# Fitting a minibinder to a mixed surface on TsaE

A surface that places hydrophobic side chains beside polar strands and a cluster of glutamates poses a chemical problem: a binder must cover the greasy parts without stranding the polar groups away from water. Such a site, on the tRNA threonylcarbamoyltransferase ATPase subunit TsaE from Rhodospirillales, was the target of a 64-residue helical minibinder. All structures and binding effects described here were computed, not measured.

Target sequence: MSALDRYSLPPTMGDSTQIDLSLPAPAATERLAAIIAGQARPGDAILLSGDLGAGKTHFARAFINALTAAPEDVPSPTFTLVQTYDALAQAAPVKIWHFDLYRLKSPEETLELGIDEVFAEGIALVEWPDRLGPFKPREHLELRLAITGEGARQATLLPTPTWRDRAAAIAARFG

Starting binder: MEERIRELVRRLVDGDSSAQPEVSELAREMLERAGGDEAEWLRMLRAFFREYRAYKRERAAAAR

Predicted starting complex, target first:
């Protein structure tokens, strides 16, 4: 056994596999959100990255409404940092935590909040996840949204290892 | 503010669905009270999450 095995790089998110999906209109974003919601389980973290206006909150709204019993008015938590929703995932009650970390200025601020344990039992939707720096949940699905035209986006799925099979299934179902 | 945080957190952890929209209201109030003072804003948010974690652990221990 080589000495390099003892000094392996720290765990990283699934940098070897990514999946690109075209979202030609807002309805495609909604459909992707519903498909991802169908794969979500208690304890999952879904990280939403992309520039302002890339559709992160639109995705989050569709995801939440796919799991709630009745339509929710899902306001953006950009200024309030956090919102919660009672939902059903895999037919079991779950709390969805919708975070927008835009206002946080450093990973130290996110560490001081101690939100990592909140991720453990519910479903976390996190906008602007780069603000977490090294404190991102080890297991997650990252969805990166990029503007490609009026109403059009590209979604990149970046799964950690425990999300790889689910990400493949999501891509296959999205078509 | 501390008593509101504690009361709201207990309701959230205990499954009172009426607490859900109050999280948004409390977060907005924290921002207003801070008046642009980011350290004060973060202190109030940290108190919320600290209380949430503490009560959640307390409930988990009691359920055993």
């Amino acid at each position: 056994m080589s000495a390099l095995d003892r000094y392996s790089l720290p765990p990283t998110m699934g940098d070897s596999t990514q999946i690109d999906l075209s979202l030609p209109a807002p309805a495609a974003t909604e459909r992707l959100a519903a498909i991802i919601a169908g794969q979500a389980r208690p304890g999952d973290a879904i990280l939403l990255s992309g520039d302002l206006g890339a559709g992160k909150t639109h995705f989050a709204r569709a995801f939440i409404n796919a799991l709630t019993a009745a339509p929710e008015d899902v306001p953006s938590p950009t200024f309030t940092l956090v919102q919660t929703y009672d939902a059903l995932a895999q037919a079991a009650p779950v709390k969805i935590w919708h975070f927008d970390l835009y206002r946080l200025k450093s990973p130290e601020e996110t560490l001081e909040l101690g939100i990592d344990e909140v991720f453990a039992e519910g479903i976390a939707l996190v906008e602007w996840p780069d603000r977490l720096g090294p404190f991102k949940p080890r297991e997650h699905l990252e969805l990166r949204l990029a503007i490609t035209g009026e109403g059009a986006r590209q979604a990149t799925l970046l799964p950690t290892p425990t999300w790889r099979d689910r990400a493949a299934a999501i891509a296959a179902r999205f078509g | 503010m501390e008593e509101r945080i504690r009361e709201l957190v207990r309701r959230l952890v205990d499954g009172d669905s009426s607490a859900q929209p109050e999280v948004s209201e409390l977060a907005r109030e924290m921002l207003e009270r801070a008046g642009g003072d980011e350290a004060e804003w973060l202190r109030m948010l940290r108190a919320f999450f600290r209380e949430y974690r503490a009560y959640k652990r307390e409930r988990a221990a009691a359920a055993r």

Each variant was built on, and compared with, the best design so far, called the working design.

## The target's strands and acidic flank

Editing the binder by L12N+R53Q was predicted to make it bind less strongly. L12, in helix 1, had grazed target T84 and K95. R53, in helix 3, had formed a salt bridge with target E117 and hydrogen bonds to the backbone of L113 and G114. The variant could not be placed reliably, and neither substitution could be blamed alone.

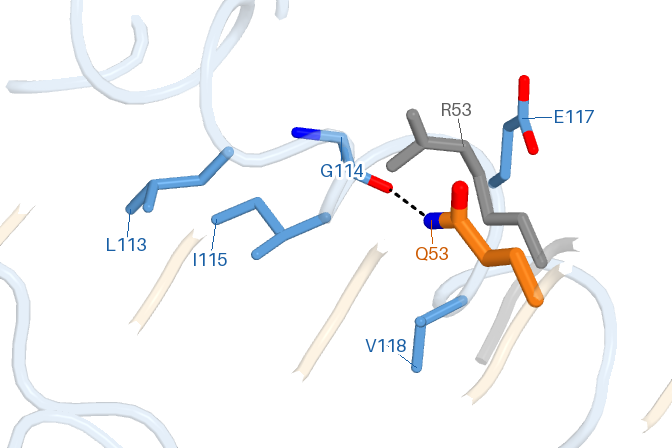
R53Q near target L113, G114 and E117, with the old side chain gray, the new one orange and target residues blue. These views use one predicted model apiece and draw its polar contacts as dashes; some don't hold up in repeat predictions, and the text doesn't count them.

In the W41F+R46A variant, predicted recognition of the target was poorer than in the working design. In helix 3, W41 had rested against target L81, R103 and L104, and R46 against E112. Both replacements were smaller and may have covered less surface, but no dependable binding mode emerged to show this.

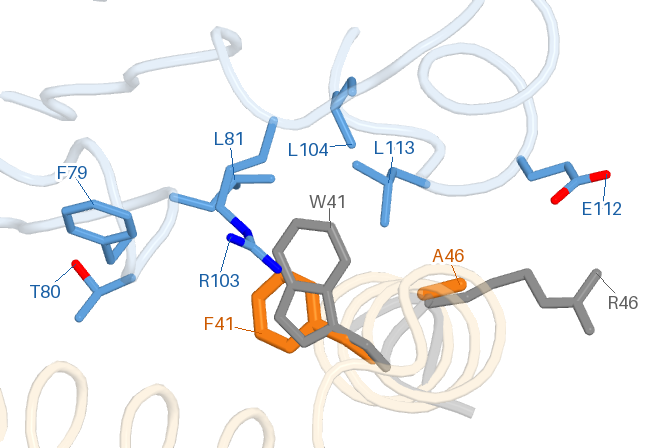
W41F+R46A laid onto the earlier design's pose, near target L81, R103, L104 and E112.

The change S17Y+Q20Y loosened the modelled hold on the target. In helix 2, S17 had brushed target D86, while Q20 had lain against T84 and Y85 and hydrogen-bonded to the D86 backbone. Two bulky rings may have crowded this strand, although the variant's placement was too uncertain to tell.

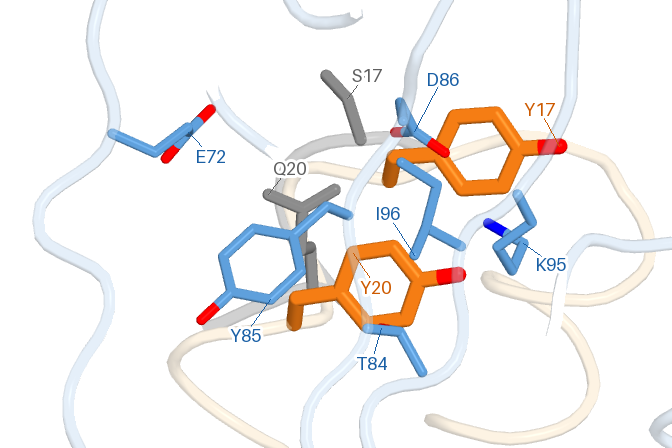
S17Y+Q20Y laid onto the earlier design's pose, beside target T84, Y85 and D86.

With S24N+A27G, the binder was expected to bind more strongly. In helix 2, N24 kept the serine's hydrogen bond to target Q83 and also settled against that residue, whereas G27 gave up most of the alanine's contact with T80. The longer amide plausibly fitted Q83 better, but the substitutions were not tested separately. Both entered the working design.

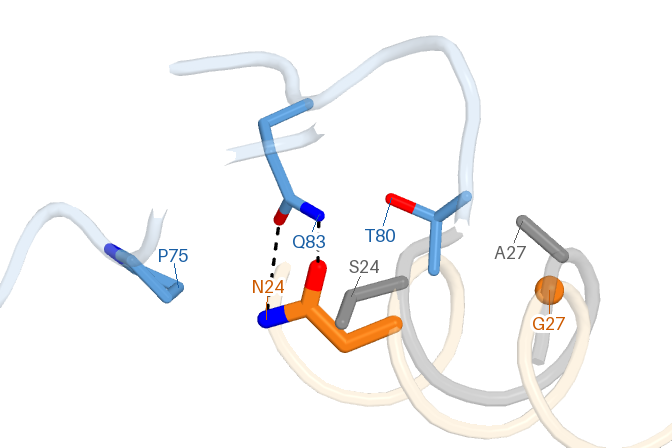
S24N+A27G beside target T80 and Q83.

## Around target E121, K95 and W97

In the K56D variant, computed recognition was poorer. K56, in helix 3, had formed a salt bridge with target E121, and aspartate put a negative charge beside that glutamate instead. Trading attraction for repulsion was the likely cost, though nearby contacts also rearranged.

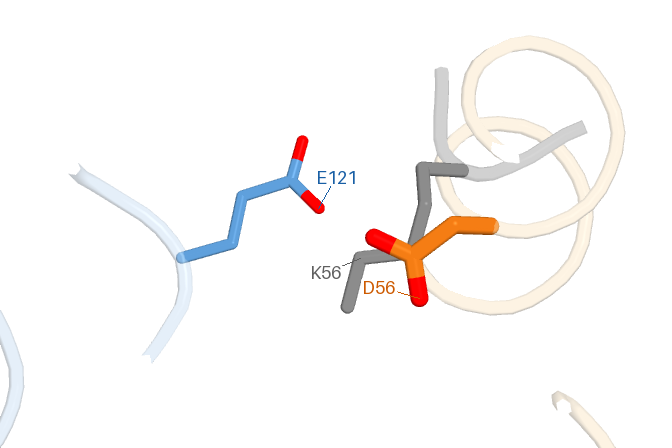
K56D next to target E121.

The substitution L12M made the predicted hold much tighter. In the working design, L12 had touched target T84 and W97 and made a backbone hydrogen bond to K95. M12 lay against K95 and W97, and binder L42 switched from target E109 to L113. A flexible methionine may have fitted the lysine's aliphatic stem and the tryptophan ring better, though the contacts hardly explained so large a gain. M12 was carried forward.

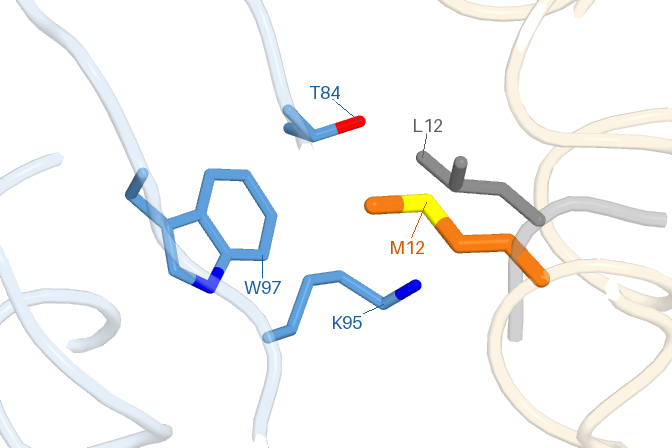
L12M among target T84, K95 and W97.

Given K56E, the binder was predicted to bind far less strongly. The bridge to target E121 vanished and the binder shifted, with E56 now pairing with K95, hydrogen-bonding to T84 and touching W97. Binder M12 lost its contacts with K95 and W97. As with aspartate, an acid seemed unwelcome beside E121, and a new salt bridge elsewhere did not compensate.

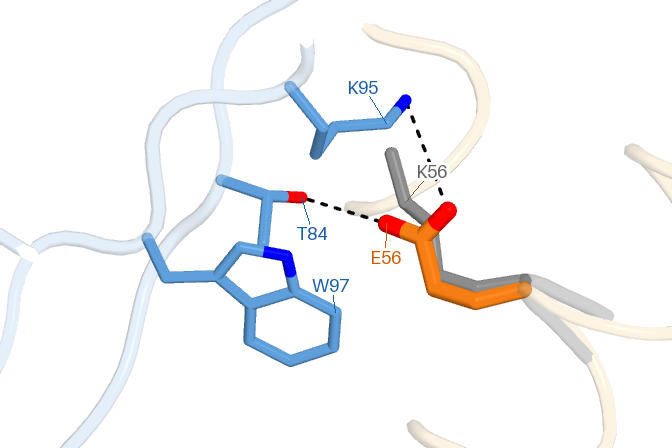
K56E near target T84, K95 and W97, with the old binder laid onto the new pose.

## Target Q83 to D86 and the L113 region

In the N24E+L42F variant, predicted recognition was far poorer, and no trustworthy complex was obtained. N24 had lain against target Q83 and hydrogen-bonded to the T84 backbone, while L42, in helix 3, had touched L113. Either a charge against the strand or a larger ring against L113 could have been responsible.

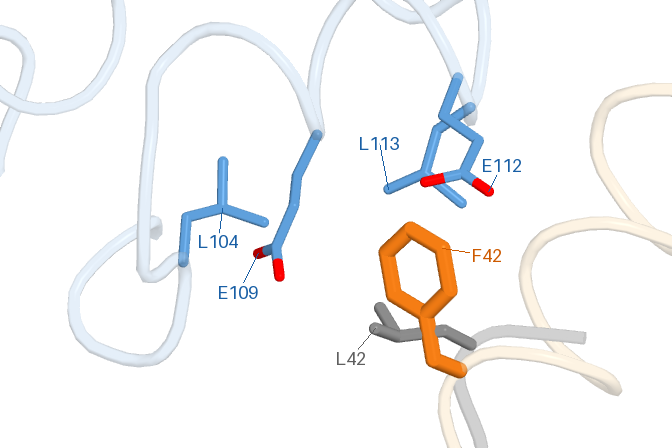
L42F near target L104, E109, E112 and L113.

The change Q20S tightened the computed hold. Glutamine had rested on target T84 and Y85, whereas serine hydrogen-bonded to T84, D86 and K95. A short hydroxyl side chain apparently suited this polar cluster, even though binder R57 lost its salt bridge to E117. S20 joined the working design.

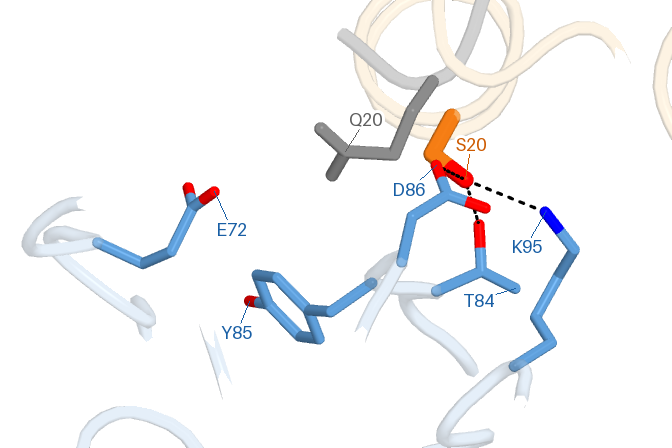
Q20S beside target T84, Y85, D86 and K95.

After R53M, the binder was expected to bind about as strongly as before. Arginine's salt bridge to target E117 and its hydrogen bonds to the L113 and G114 backbone were gone, but methionine lay along E117, V118 and E121. Binder R57 also regained its bridge to E117. These gains may have offset the losses, suggesting that a charge at 53 was not essential. The working design kept R53.

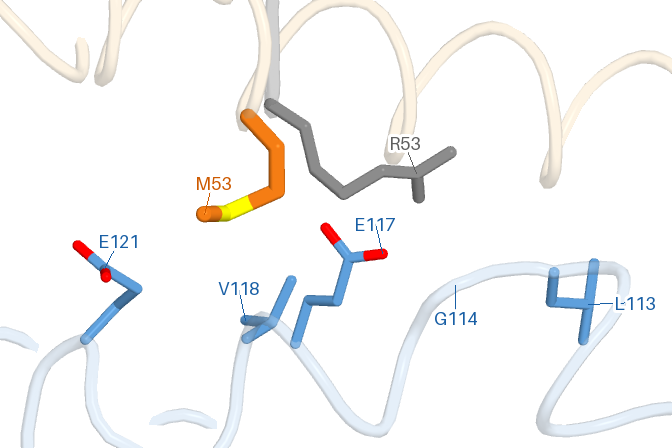
R53M near target L113, E117, V118 and E121.

In the L45Y+K56H variant, modelled recognition was poorer. In helix 3, Y45 kept the leucine's contact with target L81 and added contact with T80, including a hydrogen bond to its backbone. H56 made a hydrogen bond to E121 in place of the salt bridge, and binder E38 lost its bridge to K105. The lost charge pairs may have outweighed the new contacts, but neither substitution was isolated.

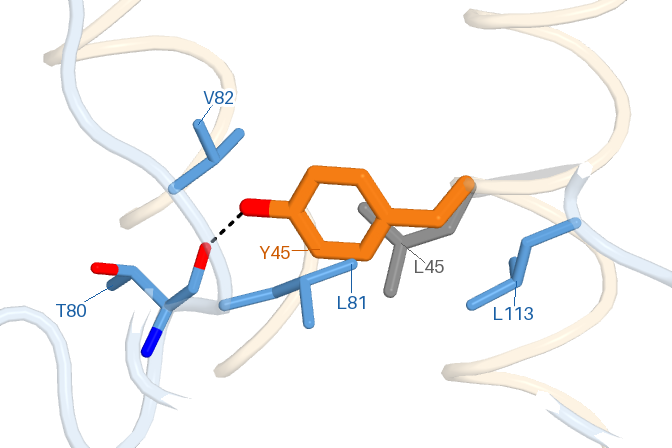
L45Y among target T80, L81, V82 and L113.

The substitution N24R left the predicted hold much looser. Asparagine had fitted against target Q83 and the T84 backbone, while the arginine variant found no convincing position on the target. A long, charged side chain probably did not suit this close approach to the strand, a reading consistent with the earlier variant containing E24.

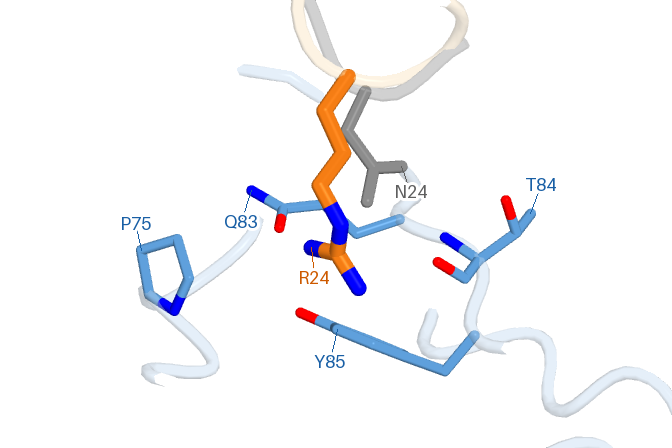
N24R laid onto the earlier design's pose, near target Q83, T84 and Y85.

## The F79 loop and the surface around L81

With L45E+R53K, the binder was predicted to bind far less strongly. E45 hydrogen-bonded to the backbone of target L81, but placed a carboxylate against a hydrophobic side chain. K53 kept the E117 salt bridge and lost the hydrogen bonds to L113 and G114. Since R53M had lost those bonds without an overall penalty, shielding the charge of E45 from water was the likelier cost, though this was not tested alone.

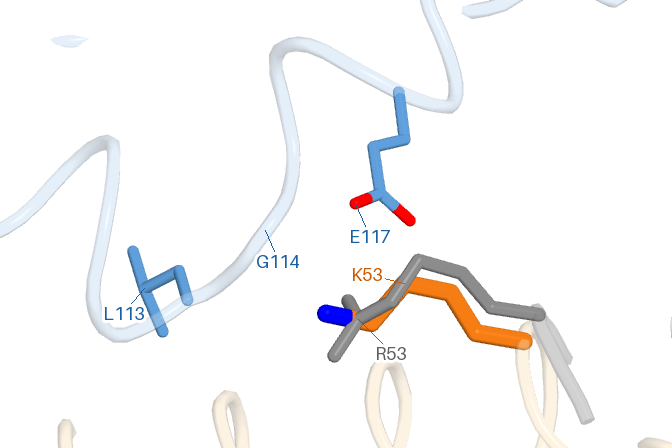
R53K near target L113, G114 and E117.

In the G27T+L31F variant, predicted recognition was improved. Glycine had hardly reached target T80, whereas T27 sat against it and hydrogen-bonded to Q83 and the V82 backbone. Farther along helix 2, L31 had touched F79 and T80, and F31 touched only F79. Threonine's hydroxyl, the pairing of aromatic rings or both could have helped. The two substitutions were carried forward.

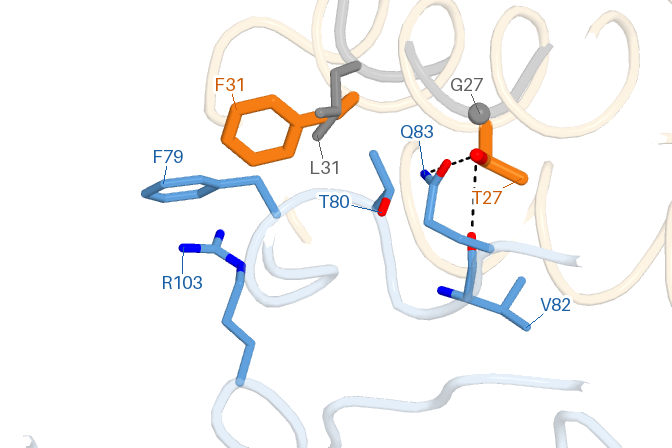
G27T+L31F beside target F79, T80, V82 and Q83.

The change F49L+K56Y loosened the modelled hold. F49, in helix 3, had spanned target L81, F99, I115 and V118, but leucine reached only L113. Y56 rested on E121 without a salt bridge. In helix 2, S20 lost its hydrogen bond to K95, and N24 and T27 lost theirs to Q83. An underfilled hydrophobic patch and the missing charge pair were both plausible causes.

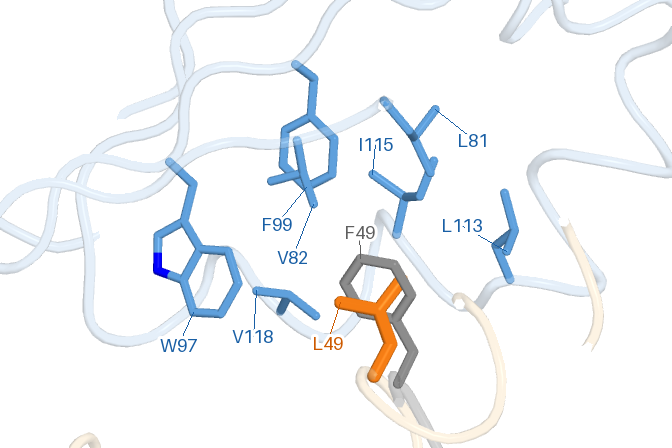
F49L amid target L81, F99, L113, I115 and V118.

Edited by W41F alone, the binder was expected to bind less strongly. Tryptophan had covered target L81 and R103, whereas phenylalanine touched T80 and L81 and no longer reached R103. Binder S20 also lost its hydrogen bond to T84, and T27 its bond to the V82 backbone. The larger ring was probably better at spanning this surface, which also fitted the earlier W41F+R46A result.

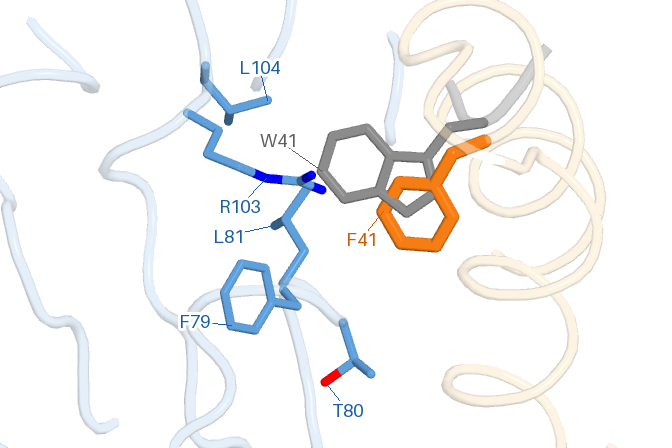
W41F near target T80, L81 and R103.

## The whole interface

The best design overall differed from the start by L12M+Q20S+S24N+A27T+L31F. It was predicted to bind far better than the starting binder, and its interface was modelled with confidence.

Final binder: MEERIRELVRRMVDGDSSASPEVNELTREMFERAGGDEAEWLRMLRAFFREYRAYKRERAAAAR

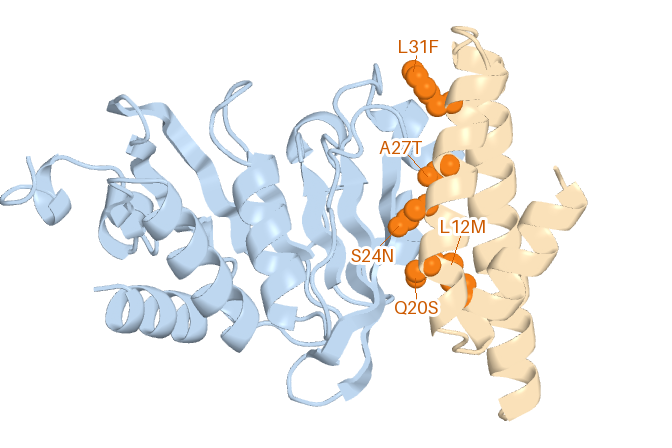
The final complex, with the target pale blue, the binder pale orange and side chains that differ from the start shown as orange spheres.

Along the target's strands, the predictions favored compact, neutral hydrogen-bonding side chains: serine at binder position 20 for T84, D86 and K95, asparagine at 24 for Q83 and T84, and threonine at 27 for V82 and Q83. Methionine at 12 suited target K95 and W97, and phenylalanine at 31 sat against F79. The support for N24, T27 and F31 came mainly from paired substitutions.

On helix 3, the predictions favored keeping tryptophan at 41 over target L81 and R103, and lysine at 56 opposite E121. Leucines at 42 and 45 and phenylalanine at 49 covered the hydrophobic surface, though each was only ever replaced alongside another residue. Position 53, beside E117, accepted arginine or methionine.

The clearest things to avoid were an acid at 56, arginine at 24 and a smaller ring at 41. More tentatively, the predictions argued against bulky rings at 17 and 20, a charge at 45 and a smaller side chain at 49.